The target is a DUF6894 domain-containing protein from Bradyrhizobium, possibly a single domain of it: MARYYFDTHNGKLVRDDVGIECDSFQSVRAQAAAGLADFARDIVPSAKWREMAIRVRDDQGKPVMQAILRFEIRQP

The starting binder is an antibody Fv, with heavy and light variable domains: VH: QVQLVQSGAEVKKPGASVKVSCKASGYTFTIDAIHWVRQAPGQRLEWMGWIVTHNDKTKYSQKFQGRVTITRDTSASTAYMELSSLRSEDTAVYYCAGLVTRSVFSIILAYWGQGTLVTVSS VL: DIQMTQSPSTLSASVGDRVTITCRASQSIYRRLAWYQQKPGKAPKLLIYDASTLQSGVPSRFSGSGSGTEFTLTISSLQPDDFATYYCQQSDEEPWTFGQGTKVEIK

The site spans strand residues such as Arg3 and Ile20, a loop carrying Asp16, Asp17 and Val18, and a helical surface from Gln31 to Ile43. Target residues have no prefix, while binder residues carry H: or L: and are numbered sequentially along each chain.

All structures and binding outcomes here come from computation, not measurement. Each candidate is made from, and compared with, the best design so far, called the parent sequence. Its replacements carry forward only if it improves on that parent.

## Candidate 1

What happens with asparagine in place of both H:Val52 and H:Lys59 in CDR-H2? Predicted affinity falls. In the parent, the valine rests against Val18 and the lysine forms a salt bridge with Asp17. Asparagine is neither hydrophobic nor charged, but the candidate yields no reliable bound structure, so any explanation is tentative.

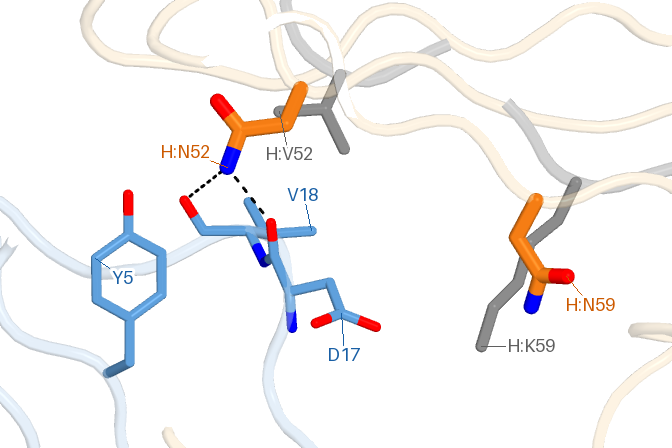
Asparagines at H:52 and H:59 near Tyr5, Asp17 and Val18, with old side chains gray, new ones orange and target residues blue. Here and below, any dashes link polar atoms that lie close in one sampled model; the description keeps to bonds found in a majority of the models.

## Candidate 2

How does the binder fare with valine in place of H:Ile31 and arginine in place of H:Ser103? Predicted affinity rises, and this becomes the parent sequence. Position 31, in CDR-H1, loses a backbone hydrogen bond to Arg3. In CDR-H3, the serine only grazed Gln31 and the arginine finds no steady partner. These contacts do not explain the gain.

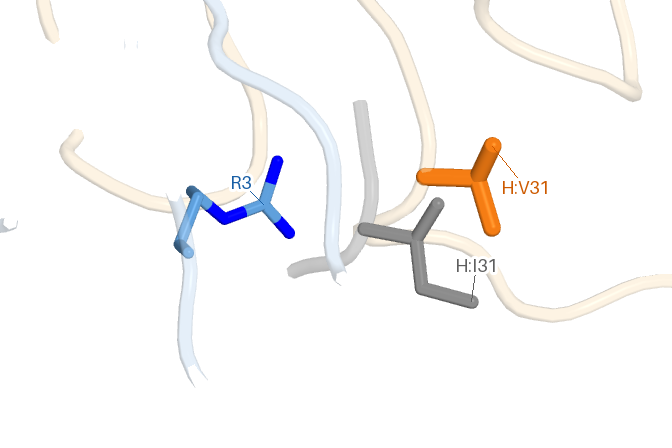
Valine in place of H:Ile31, beside Arg3.

## Candidate 3

What about tyrosine in place of H:Arg103, with lysine in place of L:Arg32? The pair lowers predicted affinity. Neither residue at H:103 holds a steady contact, but in CDR-L1 the lysine loses the arginine's salt bridge with Asp42. Keeping the charge may not suffice when reach and hydrogen-bonding geometry change.

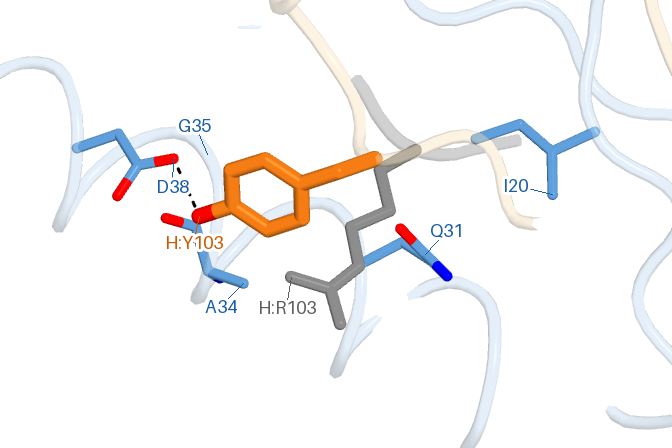
Tyrosine in place of H:Arg103, with Ile20, Gln31, Ala34, Gly35 and Asp38.

## Candidate 4

Does serine in place of H:Phe105 make a difference? Predicted affinity holds about level, so the parent stays. The CDR-H3 ring lay against Thr8 and Phe39, whereas the serine touches Asp38 and hydrogen-bonds to it. The polar contact may compensate for the lost packing.

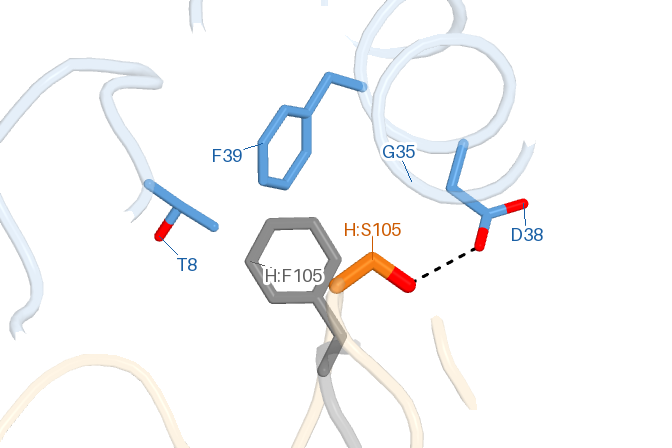
Serine in place of H:Phe105, with Thr8, Gly35, Asp38 and Phe39.

## Candidate 5

What follows from threonine in place of H:Asp32 and phenylalanine in place of H:Arg102? Predicted affinity drops. Position 32 skims Val18 either way. The arginine paired with Asp16 and lay against Val18 and Ile20, while the ring only brushes Ile20 and Gln31. H:Arg103 now touches Asp38, but the lost salt bridge and packing probably matter more.

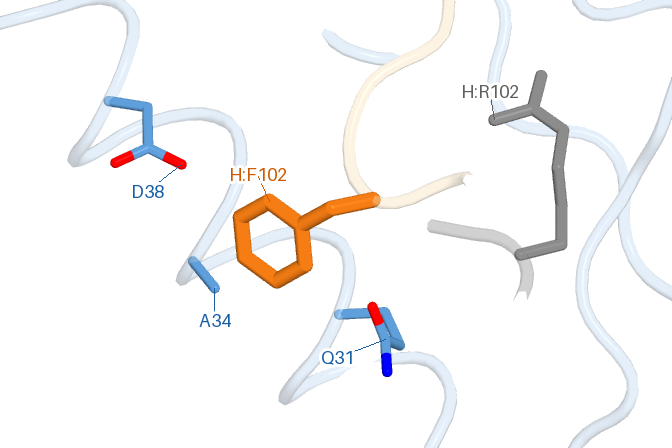
Phenylalanine in place of H:Arg102 near Gln31, Ala34 and Asp38, with the old binder superimposed on the new model.

## Candidate 6

What does isoleucine in place of H:Val52 do? It brings predicted affinity down. The larger side chain keeps Val18 and also reaches Asp17, while H:Lys57 stops packing against that aspartate. One extra carbon may be enough to crowd this spot.

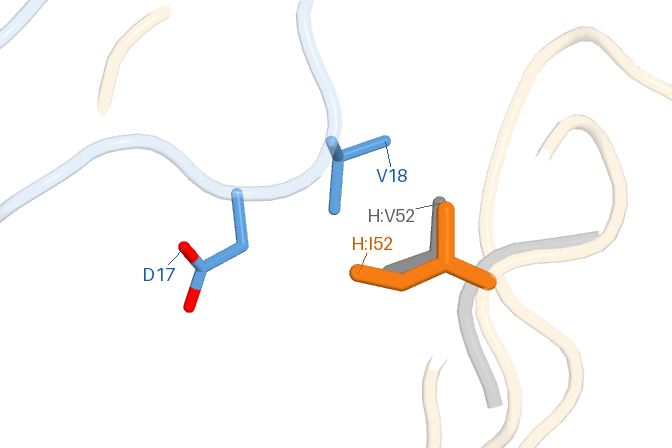
Isoleucine in place of H:Val52, beside Asp17 and Val18.

## Candidate 7

How do arginine in place of L:Tyr30 and tyrosine in place of L:Glu93 work out? Predicted affinity is essentially unchanged, and neither is kept. The arginine lies against Asp42, as the old ring did. CDR-L3 gives up the glutamate's salt bridge with Lys12, and H:Trp50 loses contact with Asp17, suggesting that these contacts are dispensable here.

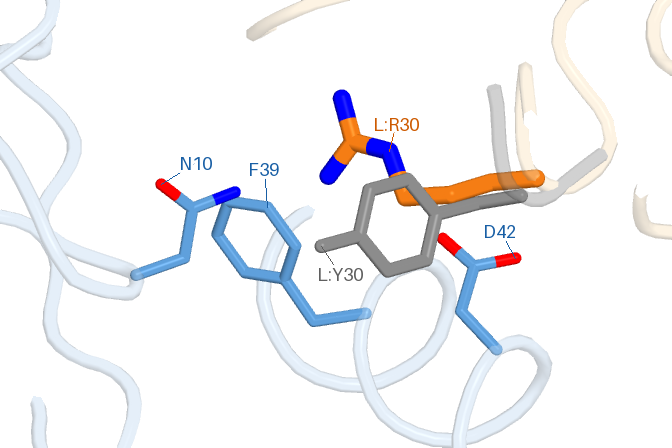
Arginine in place of L:Tyr30, with Asn10, Phe39 and Asp42.

## Candidate 8

And leucine in place of H:Val52? Predicted affinity falls. The valine sat against Val18, but with leucine the complex cannot be modelled confidently. The result agrees with limited room at this position, though no contacts are available to confirm it.

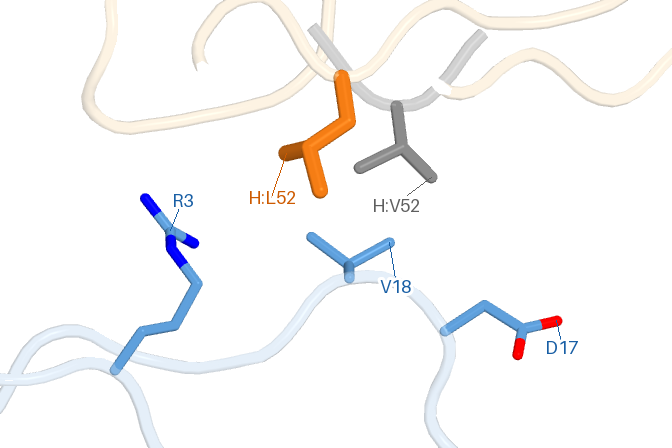
Leucine in place of H:Val52, near Arg3, Asp17 and Val18.

## Candidate 9

What comes of threonine in place of H:Val52, with serine back in place of H:Arg103? Predicted affinity declines. Threonine, shaped like valine, still meets Val18, and H:His54 gains a hydrogen bond to Arg3. The serine grazes Ile20 and Gln31, where the arginine had no lasting contact. The contacts offer no clear cause, and either replacement could be responsible.

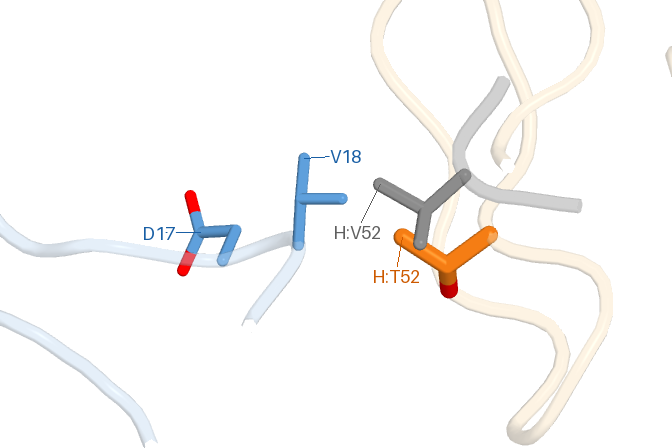
Threonine in place of H:Val52, beside Asp17 and Val18.

## Candidate 10

What if the binder has serine in place of H:Val52 and arginine in place of H:Thr101? Predicted affinity rises sharply, giving a new parent sequence. The serine lets go of Val18. In CDR-H3, where the threonine had no steady partner, the arginine forms a salt bridge with Asp16 and lies along Ile20, a setting that suits its charged tip and hydrocarbon stem.

The wider interface shifts too. H:Asp32 and H:His54 bond with Arg3, and H:Arg102 gains a backbone hydrogen bond with Gln31. The links from H:Thr30 to Arg3 and L:Asp92 to Lys12 disappear, as does L:Arg31's packing against Arg41. The new arginine is a plausible driver, but the small serine may help the interface settle.

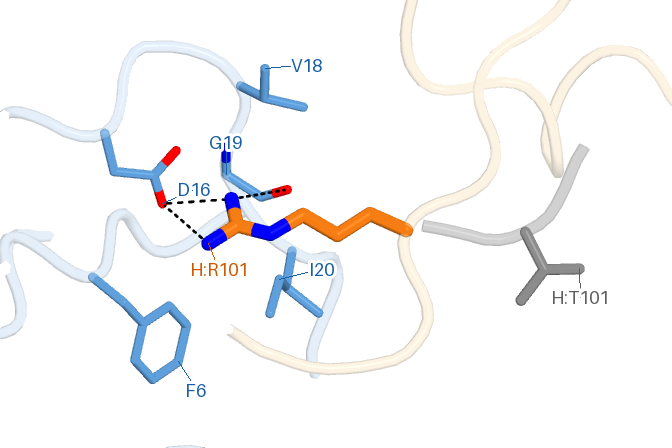
Arginine in place of H:Thr101 among Phe6, Asp16, Val18, Gly19 and Ile20, with the old binder superimposed on the new model.

## Candidate 11

What is the effect of arginine in place of H:Leu99 and glycine in place of L:Arg31? Predicted affinity barely moves, and the parent stands. Position 99 goes from skimming Val18 to packing against it, and H:Arg103 reaches Ala34. Glycine gives up a salt bridge with Asp42 and a hydrogen bond to the Arg41 backbone, but also removes a positive charge close to Arg41. H:Asp32 loses its pairing with Arg3. Gains and losses may cancel.

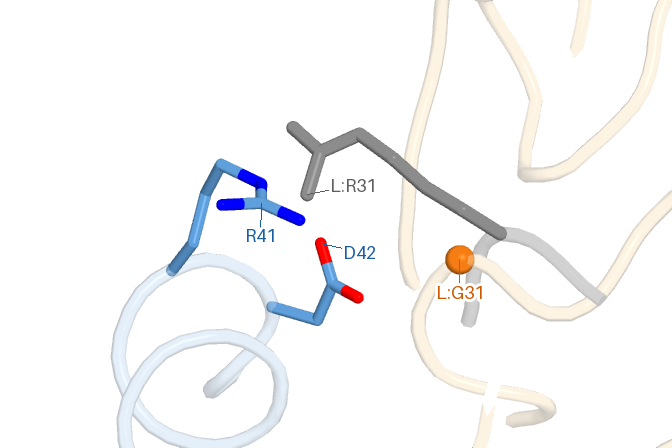
Glycine in place of L:Arg31, beside Arg41 and Asp42.

## Candidate 12

How does serine in place of H:Arg101 fare alongside threonine in place of H:Arg103? Predicted affinity falls steeply. In this parent the arginines pair with Asp16 and Asp38, respectively, and the short, neutral replacements only graze the target. H:Arg102 also loses its bond with Gln31. Nearby hydrophobic residues find other contacts, apparently a poor substitute for the salt bridges.

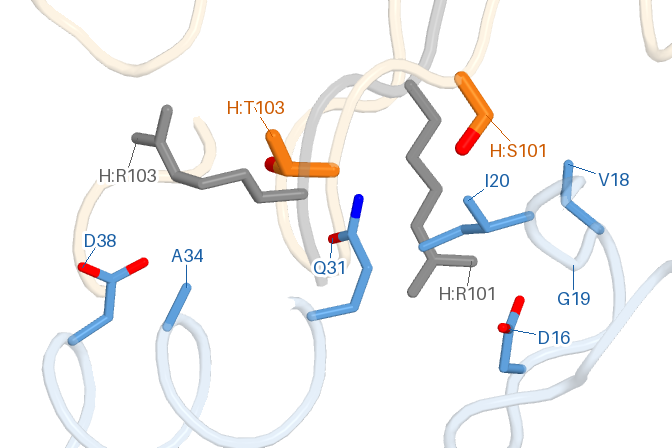
Serine at H:101 and threonine at H:103, with target residues including Asp16, Ile20 and Asp38.

## Candidate 13

What about tyrosine in place of H:Asp32 and threonine in place of H:Val104? There is a large fall in predicted affinity. The tyrosine spreads across Arg3 and Val18 through Glu21, bonding to the Glu21 backbone, but the aspartate's salt bridge and H:His54's hydrogen bond to Arg3 are gone. The threonine trades valine's packing against Phe6 and Gly35 for a hydrogen bond to the Gln31 backbone. Broader contact seems not to repay lost charge pairing and hydrophobic fit.

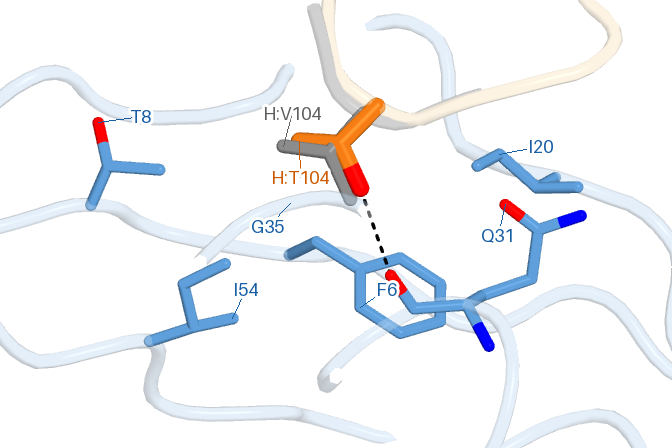
Threonine in place of H:Val104, with Phe6, Thr8, Ile20, Gln31, Gly35 and Ile54.

## Candidate 14

What does leucine in place of H:Arg103 do by itself? Predicted affinity goes down. The Asp38 salt bridge gives way to glancing contact with Ile20, Gln31 and Ala34. H:Val104 leaves Gly35, while H:Phe105 gains contact with Asp38 and Phe39. This single replacement shows that the arginine contributes in this parent, probably through its charge.

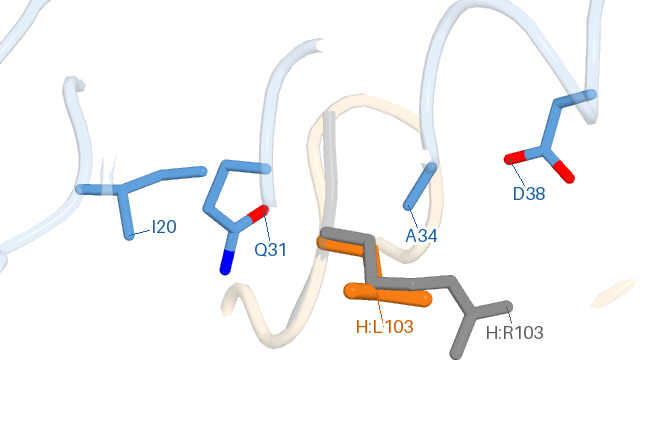
Leucine in place of H:Arg103, near Ile20, Gln31, Ala34 and Asp38.

## Candidate 15

How does tyrosine in place of H:Ile107 turn out? Predicted affinity rises, and the candidate becomes the parent sequence. The isoleucine had no steady hold on the target, whereas the ring reaches Val18. H:Leu99 and H:Arg101 now meet Val18 too, and L:Tyr30 settles against Ile43. The longer side chain seems to help CDR-H3 enclose the hydrophobic valine.

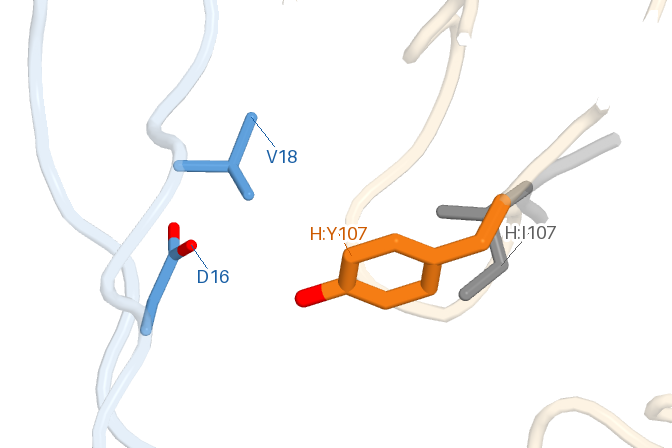
Tyrosine in place of H:Ile107, beside Asp16 and Val18.

## Candidate 16

What happens with leucine in place of H:Arg103 and lysine in place of H:Tyr107? Together they reduce predicted affinity. The Asp38 salt bridge goes, and the flexible lysine finds no steady partner where the ring met Val18. Packing is also lost between H:Arg101 and Val18, H:Val104 and Ile54, and L:Tyr30 and Ile43, despite new light-chain bonds to Asn10 and Lys12. Leucine was unfavorable alone, so the lysine's share is uncertain.

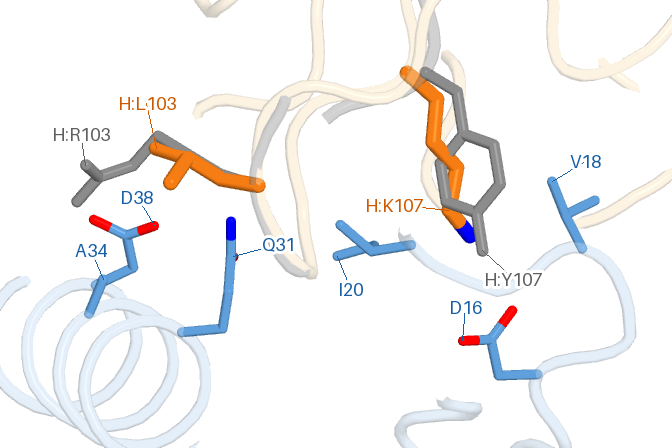
Leucine at H:103 and lysine at H:107, with target residues including Asp16, Val18 and Asp38.

## Candidate 17

What does arginine in place of L:Tyr30 do on its own? Predicted affinity falls. The ring lay against Ile43, while the arginine touches Asp42 without forming a salt bridge, and H:Tyr107 loses Val18. This replacement was tolerated in candidate 7, with a companion replacement and a parent whose tyrosine met Asp42 instead. Its cost may depend on the packing it displaces.

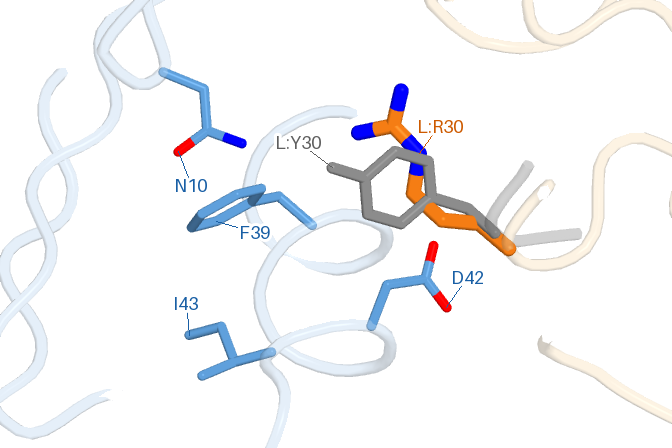
Arginine in place of L:Tyr30, with Asn10, Phe39, Asp42 and Ile43.

## Candidate 18

How do glycine in place of H:Asp32 and histidine in place of H:Arg101 compare with the parent? Predicted affinity is lower. Glycine cannot pair with Arg3. Histidine still lies against Val18 and Ile20 and hydrogen-bonds to Asp16, but the salt bridge and the bond to the Gly19 backbone are lost. Histidine is shorter and mostly uncharged, so weaker charge pairing at either position could explain the fall.

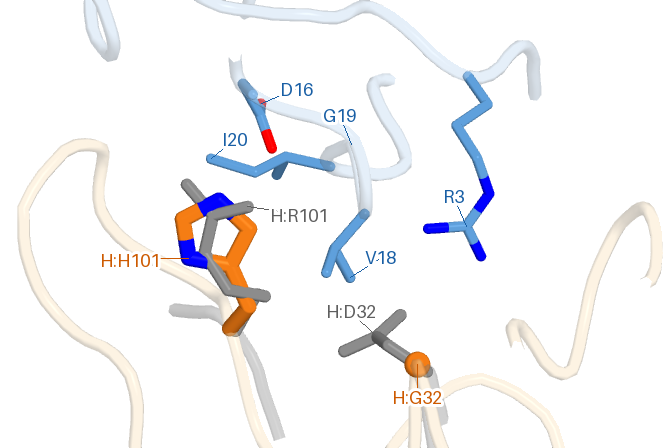
Glycine at H:32 and histidine at H:101, with Arg3, Asp16, Val18, Gly19 and Ile20.

## The resulting design

Candidate 15 is the best overall, with predicted affinity far above the start and a confidently modelled interface. It carries H:Val31, H:Ser52, H:Arg101, H:Arg103 and H:Tyr107.

Its sequence is: VH: QVQLVQSGAEVKKPGASVKVSCKASGYTFTVDAIHWVRQAPGQRLEWMGWISTHNDKTKYSQKFQGRVTITRDTSASTAYMELSSLRSEDTAVYYCAGLVRRRVFSYILAYWGQGTLVTVSS VL: DIQMTQSPSTLSASVGDRVTITCRASQSIYRRLAWYQQKPGKAPKLLIYDASTLQSGVPSRFSGSGSGTEFTLTISSLQPDDFATYYCQQSDEEPWTFGQGTKVEIK

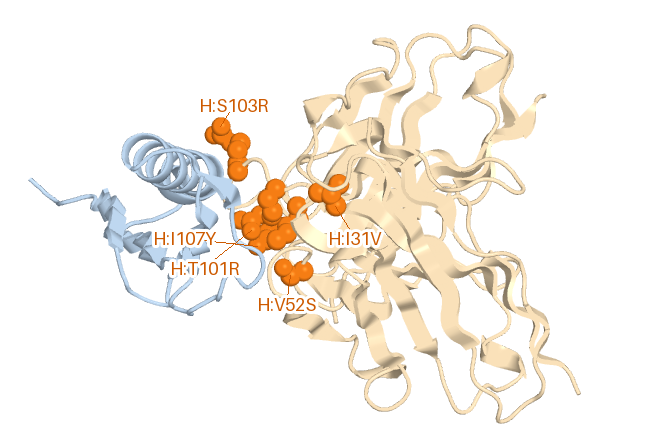
The whole final complex, with the target pale blue, the binder pale orange and side chains that differ from the start as orange spheres.

## What this target wants

The predictions favor charge pairing around hydrophobic packing, much of it from CDR-H3. Arginines at H:101 and H:103 meet Asp16 and Asp38, H:Asp32 and H:His54 engage Arg3, and H:Lys57 and H:Lys59 face Asp17. Tyrosine at H:107 joins H:Trp50 and H:Leu99 around Val18, H:Val104 fits against Phe6, Gly35 and Ile54, and L:Tyr30 covers Ile43. Only H:Arg103, H:Tyr107 and L:Tyr30 among these are supported by single replacements, so the other preferences are less certain.

The predictions disfavor neutral substitutes for those two arginines, loss of either tyrosine, and side chains larger than valine at H:52, where the best design has serine. H:105, L:31 and L:93 appear more tolerant in the parents where they were changed. Added contacts that displace a salt bridge or a snug hydrophobic fit generally bring no predicted gain.